# Changes to a nanobody against a NIPSNAP family containing protein

The starting design was a 126-residue nanobody that sat across the strands and helices of its target, a NIPSNAP family containing protein. All structures and outcomes here were computed, so experiments might show something different.

Target: MKTIQLRTYTIVDGEFDAFLEWWKEWMPRVRAAAGFGIEFAYAVRESNQFVWAVSIEGDEAAFLELESTYMASEGRAEAFAGVPQRVAVSKVGFVEALA

Starting nanobody: QVQLVESGGGLVQAGGSLRLSCAASGRISSDGASGWFRQAPGKEREIVGAINSFYGKTYYADSVRGRVTISRDYAQNTVYLQMNSLKPEDTAVYYCAASELSIGGISKLEKTADYWGQGTQVTVSS

Predicted complex (target, then binder):
């Protein structure tokens, strides 16, 4: 069983390229080291949005437990250290893959 | 459905400390904002403080500045309000609130909150 969490961000005006460089530098390896897979990641430049999904092999309870560990991890703390707030709004939720 | 349940309220002497807890039943976004509000008899509800979990950014009302700390325990799905140097004017019903969205202006949590607790009474005696 795979649990997938969709993450939709609206990026602060003028910060899009800096956000992408930060994301590419940190998120793939920090998430992988924490035990997450990345299903996809899309830059939606027309609307200043970034849409991506992370996953685990397991149910929602397992996902939330791993996420709790990740949020307290040194890897995440390092990735966010000194980083200005570039995500203005985020919407996060579990999704079902249809294709 | 998410339910928020506050605990830790009670009677405390002025100058004392209390830690309030807000436990969530069910799923809450790890990115969302959480916070504490209070309402004294005959007064409007006011924000005490809030935390944005995504960036770890905090906000505190001027009336409690330097005396309170908000923290979150992700493993227990709980938000805490540590209150120190309590004064009689801190007497109120304290409510926790949470939003599914990560909002940069967390001082505006009252308008964006999706979930509210039932409240816990804090009484500070002189």
């Amino acid at each position: 069983m795979k649990t997938i969490q969709l993450r939709t961000y609206t990026i602060v005006d003028g910060e899009f390229d800096a956000f992408l460089e930060w994301w590419k530098e940190w998120m793939p390896r920090v998430r992988a080291a924490a035990g997450f897979g990345i299903e996809f990641a899309y830059a939606v430049r027309e609307s200043n949005q970034f849409v991506w999904a992370v996953s685990i092999e397991g149910d929602e309870a397992a996902f939330l437990e791993l996420e709790s560990t990740y949020m307290a991890s040194e890897g995440r703390a390092e990735a966010f250290a000194g980083v200005p707030q570039r995500v203005a709004v985020s919407k996060v939720g579990f999704v079902e893959a249809l294709a | 459905q998410v339910q928020l349940v506050e605990s830790g309220g009670g009677l405390v002497q002025a100058g004392g400390s209390l830690r309030l807890s807000c436990a969530a039943s069910g799923r809450i976004s790890s990115d969302g904002a959480s916070g504490w509000f209070r309402q004294a008899p005959g007064k409007e509800r006011e924000i005490v403080g809030a935390i944005n979990s995504f960036y770890g950014k905090t906000y505190y009302a001027d009336s409690v500045r330097g005396r309170v700390t908000i923290s979150r325990d992700y493993a227990q799905n709980t938000v805490y309000l540590q209150m120190n140097s309590l004064k009689p004017e801190d007497t109120a019903v304290y409510y926790c609130a949470a939003s599914e969205l990560s909002i940069g202006g967390i001082s505006k949590l009252e308008k964006t909150a999706d979930y509210w607790g039932q409240g816990t009474q804090v009484t500070v005696s002189s």

Numbering runs sequentially along each chain. In the binder's CDR1, Arg27 and Asp31 formed salt bridges with target Glu60 and Arg7. CDR2 placed Phe54 and Tyr55 against target Phe80 and Val87, while Ser102 in CDR3 paired backbones with target Ser90. Each design was made from the best so far, the incumbent, and compared with it.

## F54G

Glycine replaced binder Phe54, whose ring lay against target Tyr9, Phe80 and Val87. The modeled complex suggested much looser binding, and the change was dropped. No reliable placement emerged, probably because glycine left this hydrophobic patch uncovered and made the loop more flexible.

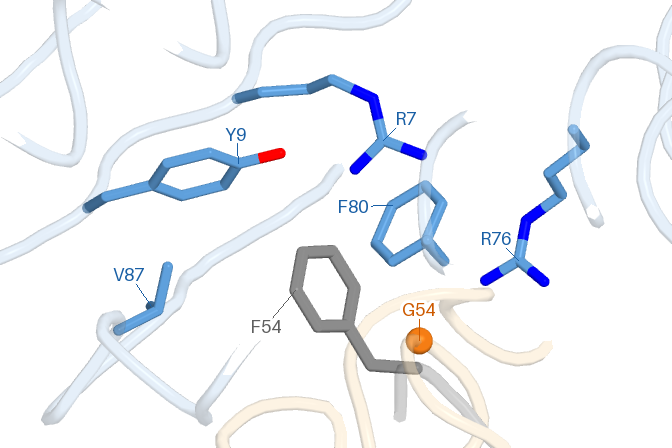
F54G, with the old side chain gray, the new residue orange, and target residues including Tyr9, Phe80 and Val87 blue. Here and below, any dashes link polar atoms that lie close in one sampled model; the text follows the consensus of the predictions, so the two can differ.

## Y55N+G104T

Binder Tyr55 contacted target Phe80, Gln85 and Val87 and hydrogen-bonded to the backbone of Arg86 and Val87; binder Gly104 grazed target Gln85 and Ala88. Scoring suggested poorer binding, and the start remained the incumbent. The pose was uncertain. Asparagine may have been too short to replace tyrosine, though threonine could also have contributed.

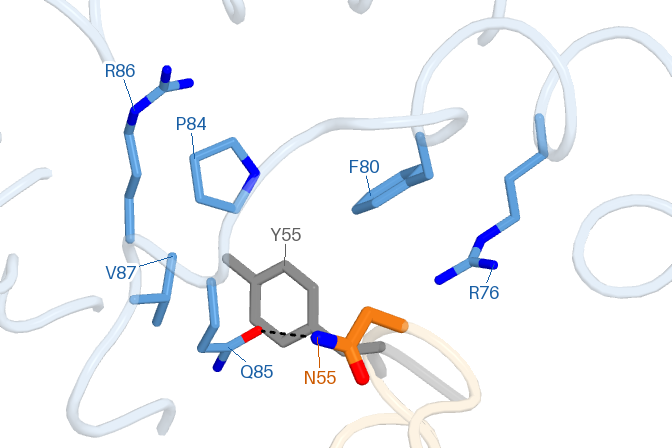
Y55N near target Phe80, Gln85, Arg86 and Val87.

## Y55D+K57R

Aspartate replaced the same tyrosine, and arginine replaced binder Lys57, which brushed target Gln85. The pair was predicted to be strongly unfavorable and was discarded. Again no dependable pose emerged. A carboxylate would plausibly suit this site poorly, being costly to bury against nonpolar groups.

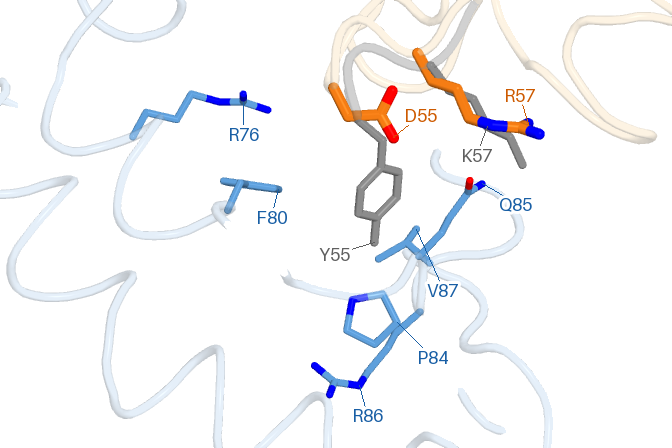
Y55D+K57R laid onto the earlier pose, near target Phe80, Gln85 and Val87.

## D31W

Binder Asp31, which contacted target Ser90 and Val92 as well as Arg7, became tryptophan. The computed verdict was a gain, making this the incumbent.

Trp31 had no stable target contact to explain the result. Elsewhere, binder Ser29 reached target Gly93 and Phe94, and binder Glu100 formed a salt bridge with target Lys91, while binder Ser30 left target Glu67. Removing a negative charge from the vicinity of that glutamate may have helped.

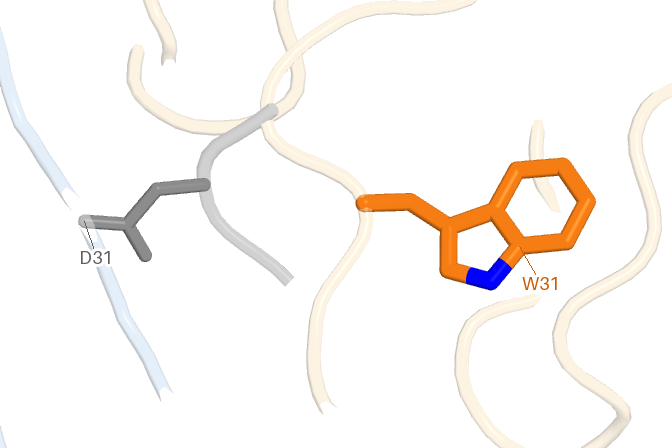
D31W with the old binder laid onto the new pose and no target residue close enough to draw.

## L101E

Binder Leu101, resting on target Val89 and Lys91, became glutamate. With L101E in place, predicted binding stayed about level, and leucine was retained. Glu101 touched the same residues, suggesting that its methylene groups could stand in for leucine and that its charge brought no net benefit.

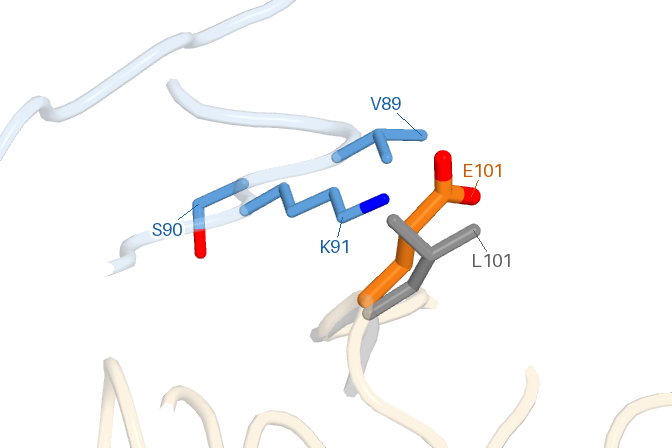
L101E beside target Val89, Ser90 and Lys91.

## S29N+Y55F

Binder Ser29 lay against target Gly93 and Phe94, and binder Tyr55 still hydrogen-bonded to the backbone of target Arg86 and Val87. The model suggested that changing both loosened binding greatly, so neither change was kept.

Asn29 bonded to the backbone of target Phe94. Phe55 stayed against target Phe80 and Val87 and made a backbone hydrogen bond to Arg76, but lost the tyrosine's bonds. The missing hydroxyl was a likely cause, although it was not tested alone.

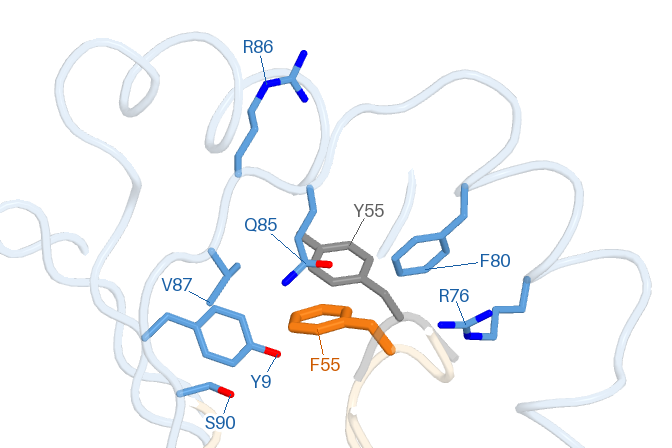
Y55F among target Arg76, Phe80, Arg86 and Val87.

## S102G

Glycine replaced binder Ser102, the backbone partner of target Ser90. Scoring suggested essentially unchanged binding, and serine stayed. Gly102 preserved the hydrogen bond, which needs no side chain, so the serine hydroxyl probably added little.

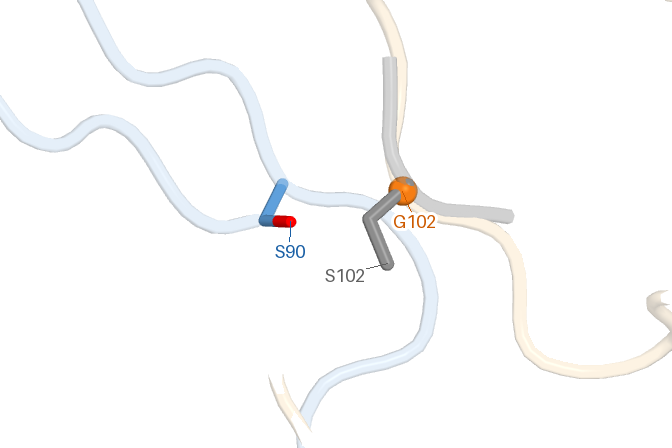
S102G opposite target Ser90.

## S29H+G104L

Histidine replaced binder Ser29, beside target Gly93 and Phe94, and leucine replaced binder Gly104, which only skimmed target Ala88. The prediction was favorable, and both changes were carried forward.

His29 touched only target Gly93. Leu104 settled against target Gln85, Val87 and Ala88 and paired backbones with Ala88. Extending CDR3's hold along this strand seemed the likelier benefit, but the two effects were not separated.

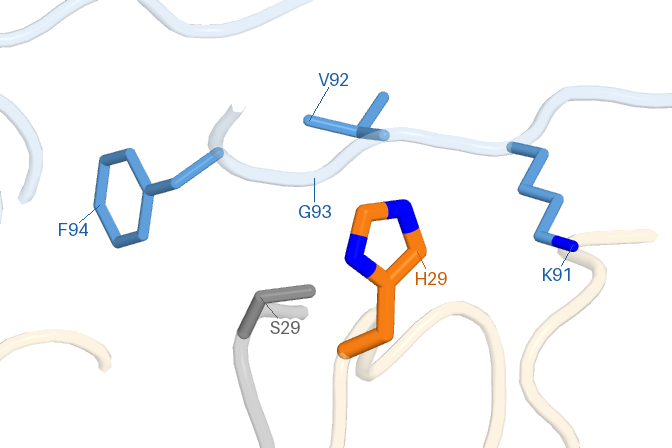
S29H near target Val92, Gly93 and Phe94.

## W31D

Binder Trp31, in marginal contact with target Val92, reverted to aspartate. The modeled verdict was a loss, and tryptophan stayed. Asp31 regained its salt bridge with target Arg7 but sat close to target Glu67, and binder Glu100 lost its bridge to target Lys91. Repulsion and the lost bridge may have outweighed the restored one.

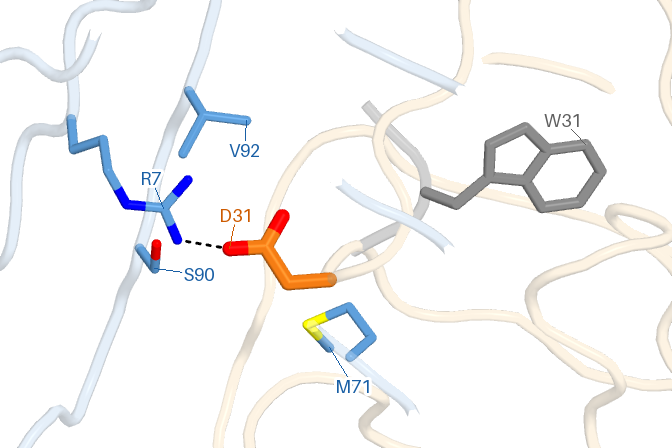
W31D near target Arg7, Met71 and Val92, with the old binder laid onto the new pose.

## W31D+S107K

The same reversion was combined with lysine at binder Ser107, which had no lasting target contact. Predicted binding fell, leaving the incumbent in place. Asp31 again lay near both Arg7 and Glu67 of the target. Lys107 found no steady partner and apparently could not compensate.

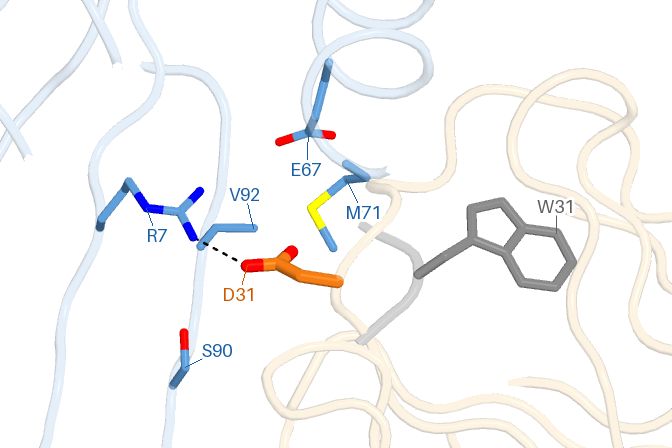
W31D near target Arg7 and Glu67, with the old binder laid onto the new pose.

## H29I+L104G

Isoleucine replaced binder His29, which touched target Gly93, and glycine replaced binder Leu104, which covered target Gln85, Val87 and Ala88. The modeled complex suggested looser binding, and the pair was dropped.

Ile29 made no stable contact, and Gly104 lost the leucine's packing and its backbone bond to target Ala88. This fitted the idea that leucine held the backbone in position, without excluding a cost from isoleucine.

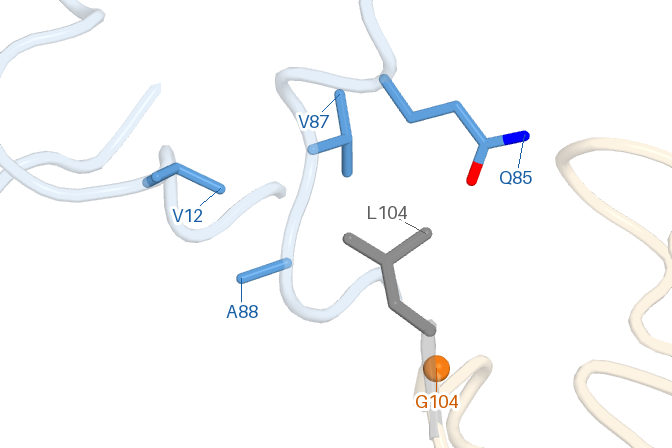
L104G beside target Gln85, Val87 and Ala88.

## F54Q+Y55F

Glutamine replaced binder Phe54, then against target Tyr9 and Val87, and phenylalanine replaced binder Tyr55 at the target's Gln85–Val87 loop. The prediction was strongly unfavorable, and the incumbent stood.

Gln54 hydrogen-bonded to target Arg7 but gave up the hydrophobic contacts. Phe55 kept the ring contacts without the bonds to the loop's backbone. Either loss could have accounted for the outcome.

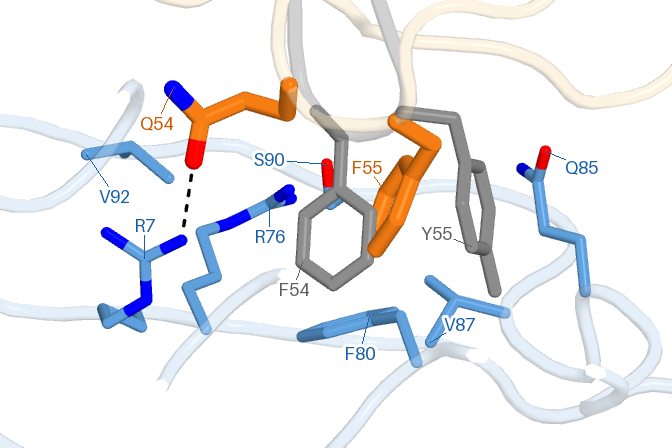
F54Q+Y55F among target Arg7, Arg76, Phe80 and Val87.

## W31Y+S102F

Tyrosine replaced binder Trp31, which grazed target Val92, and phenylalanine replaced binder Ser102, opposite target Ser90. Scoring suggested far poorer binding, and neither change was adopted.

Tyr31 hydrogen-bonded to target Gln5 and Glu67, and Phe102 kept the backbone bond while pressing on target Val87 and Ser90. Binder Arg27 lost its salt bridge. The contacts gave no clear explanation, though a bulky ring may have crowded the paired backbones.

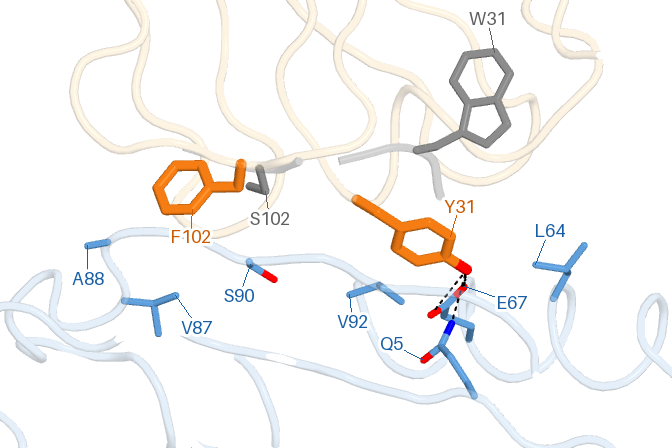
W31Y+S102F with target Gln5, Glu67, Val87 and Ser90.

## H29L

Binder His29, next to target Gly93, became leucine. The computed verdict was a gain, and this design became the incumbent.

Leu29 had no persistent target contact, so the effect was probably indirect. Binder Trp31 now hydrogen-bonded to target Glu67 and nestled among Leu64, Val92, Gly93 and Phe94, while binder Arg27 exchanged its salt bridge for contact with target Leu64. Burying the indole may have helped, although a similar shift had not rescued F54Q+Y55F.

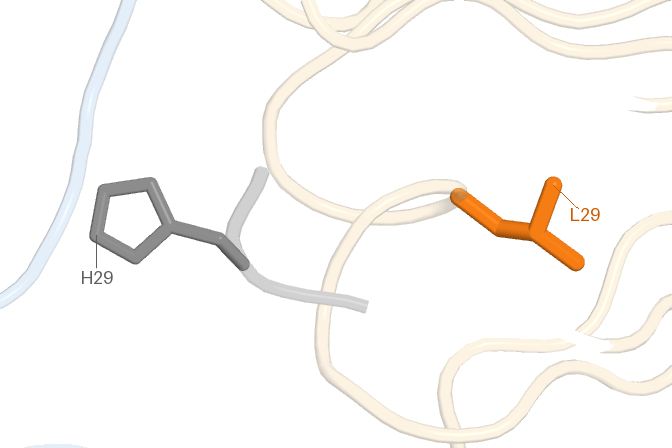
H29L with the old binder laid onto the new pose and no target residue near enough to show.

## S102M

Methionine replaced binder Ser102, still paired with target Ser90. Predicted binding fell sharply, and the change was discarded. Like phenylalanine, Met102 kept the backbone bond and added contacts with target Val87 and Ser90. As a single change, it gave firmer grounds to infer that this site had little room for bulk.

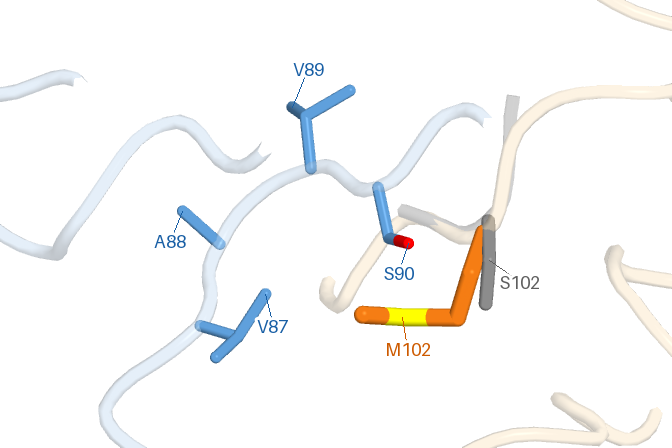
S102M along target Val87 through Ser90.

## Y55K

Lysine replaced binder Tyr55, which lay on target Phe80 and gripped the Gln85–Val87 loop. The model suggested much looser binding, so tyrosine remained. Lys55 bonded instead to the backbone of target Phe80 and Val83, and binder Phe54 lost target Tyr9 and Arg76. A flexible, charged chain apparently could not seat CDR2 as the ring had.

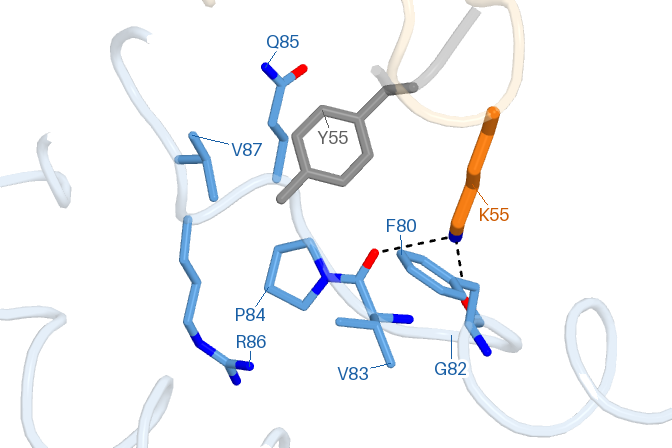
Y55K near target Phe80, Val83 and Val87.

## W31D+G32N

Aspartate replaced binder Trp31, now lodged among target Leu64, Glu67 and Val92–Phe94, and asparagine replaced binder Gly32, which had no steady contact. The pair was predicted to be highly unfavorable and was dropped.

Asp31 recovered the bridge to target Arg7 but again faced Glu67, and most of the indole's packing disappeared. Asn32 stayed off the target. The larger penalty than before could have reflected tryptophan's greater role or the loss of glycine's flexibility.

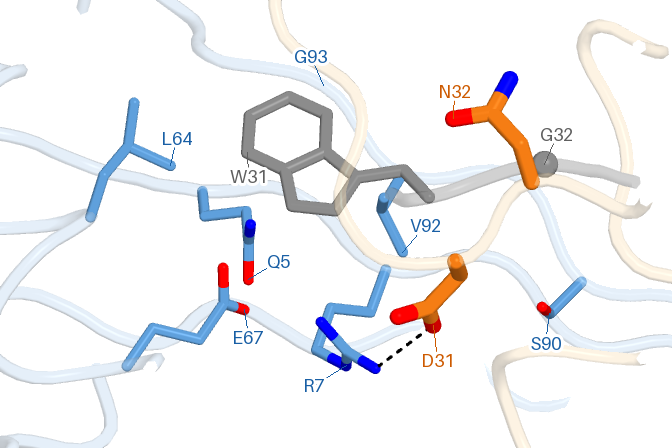
W31D+G32N with target Arg7, Leu64, Glu67 and Val92.

## F54L+S102D

Leucine replaced binder Phe54, then against target Tyr9, Val87 and Ser90, and aspartate replaced binder Ser102, opposite target Ser90. Scoring suggested better binding, and both changes were kept.

Leu54 rested on target Phe80 and Val87 and retained the backbone bond to Arg76, while Asp102 preserved the pairing with target Ser90. Leucine plausibly supplied enough hydrophobic surface, and aspartate was probably short enough to fit, but neither could be credited alone.

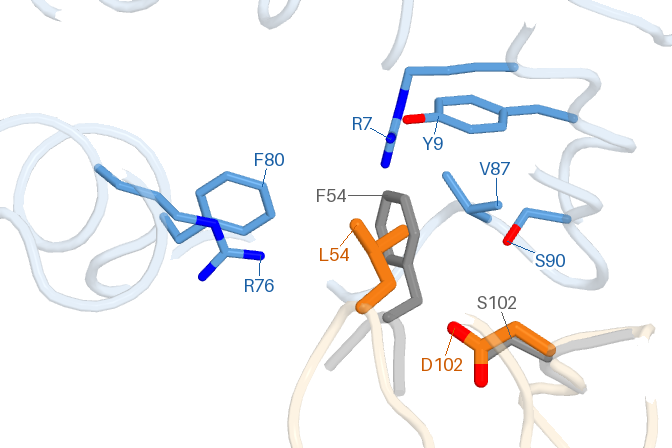
F54L+S102D with target Arg76, Phe80, Val87 and Ser90.

## S29L+D31W+F54L+S102D+G104L

That design was the best overall. It carried these changes from the start and was predicted to bind far better, with a confidently modeled interface.

Final nanobody: QVQLVESGGGLVQAGGSLRLSCAASGRILSWGASGWFRQAPGKEREIVGAINSLYGKTYYADSVRGRVTISRDYAQNTVYLQMNSLKPEDTAVYYCAASELDILGISKLEKTADYWGQGTQVTVSS

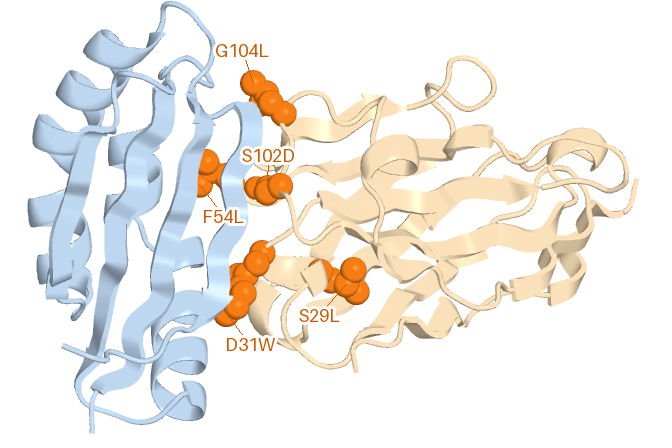
The final complex, with the target pale blue, the binder pale orange and side chains differing from the start as orange spheres.

The predictions favored a binder that covered target Phe80 and Val87 with a hydrophobic residue at position 54 and tyrosine at 55, which offered both packing and hydrogen bonding. In CDR1 they favored tryptophan at 31, between target Leu64, Glu67 and the Val92–Phe94 strand, apparently aided by leucine at 29. In CDR3 they favored backbone pairing with target Ala88 and Ser90, with a small residue at 102 and leucine at 104, alongside binder Glu100's salt bridge to target Lys91. Position 101 accepted leucine or glutamate.

The binder features to avoid, by the same predictions, were aspartate at 31, glycine at 54, lysine at 55 and methionine at 102. Paired changes also cast doubt on glutamine at 54, phenylalanine at 102 and every other replacement tried for Tyr55.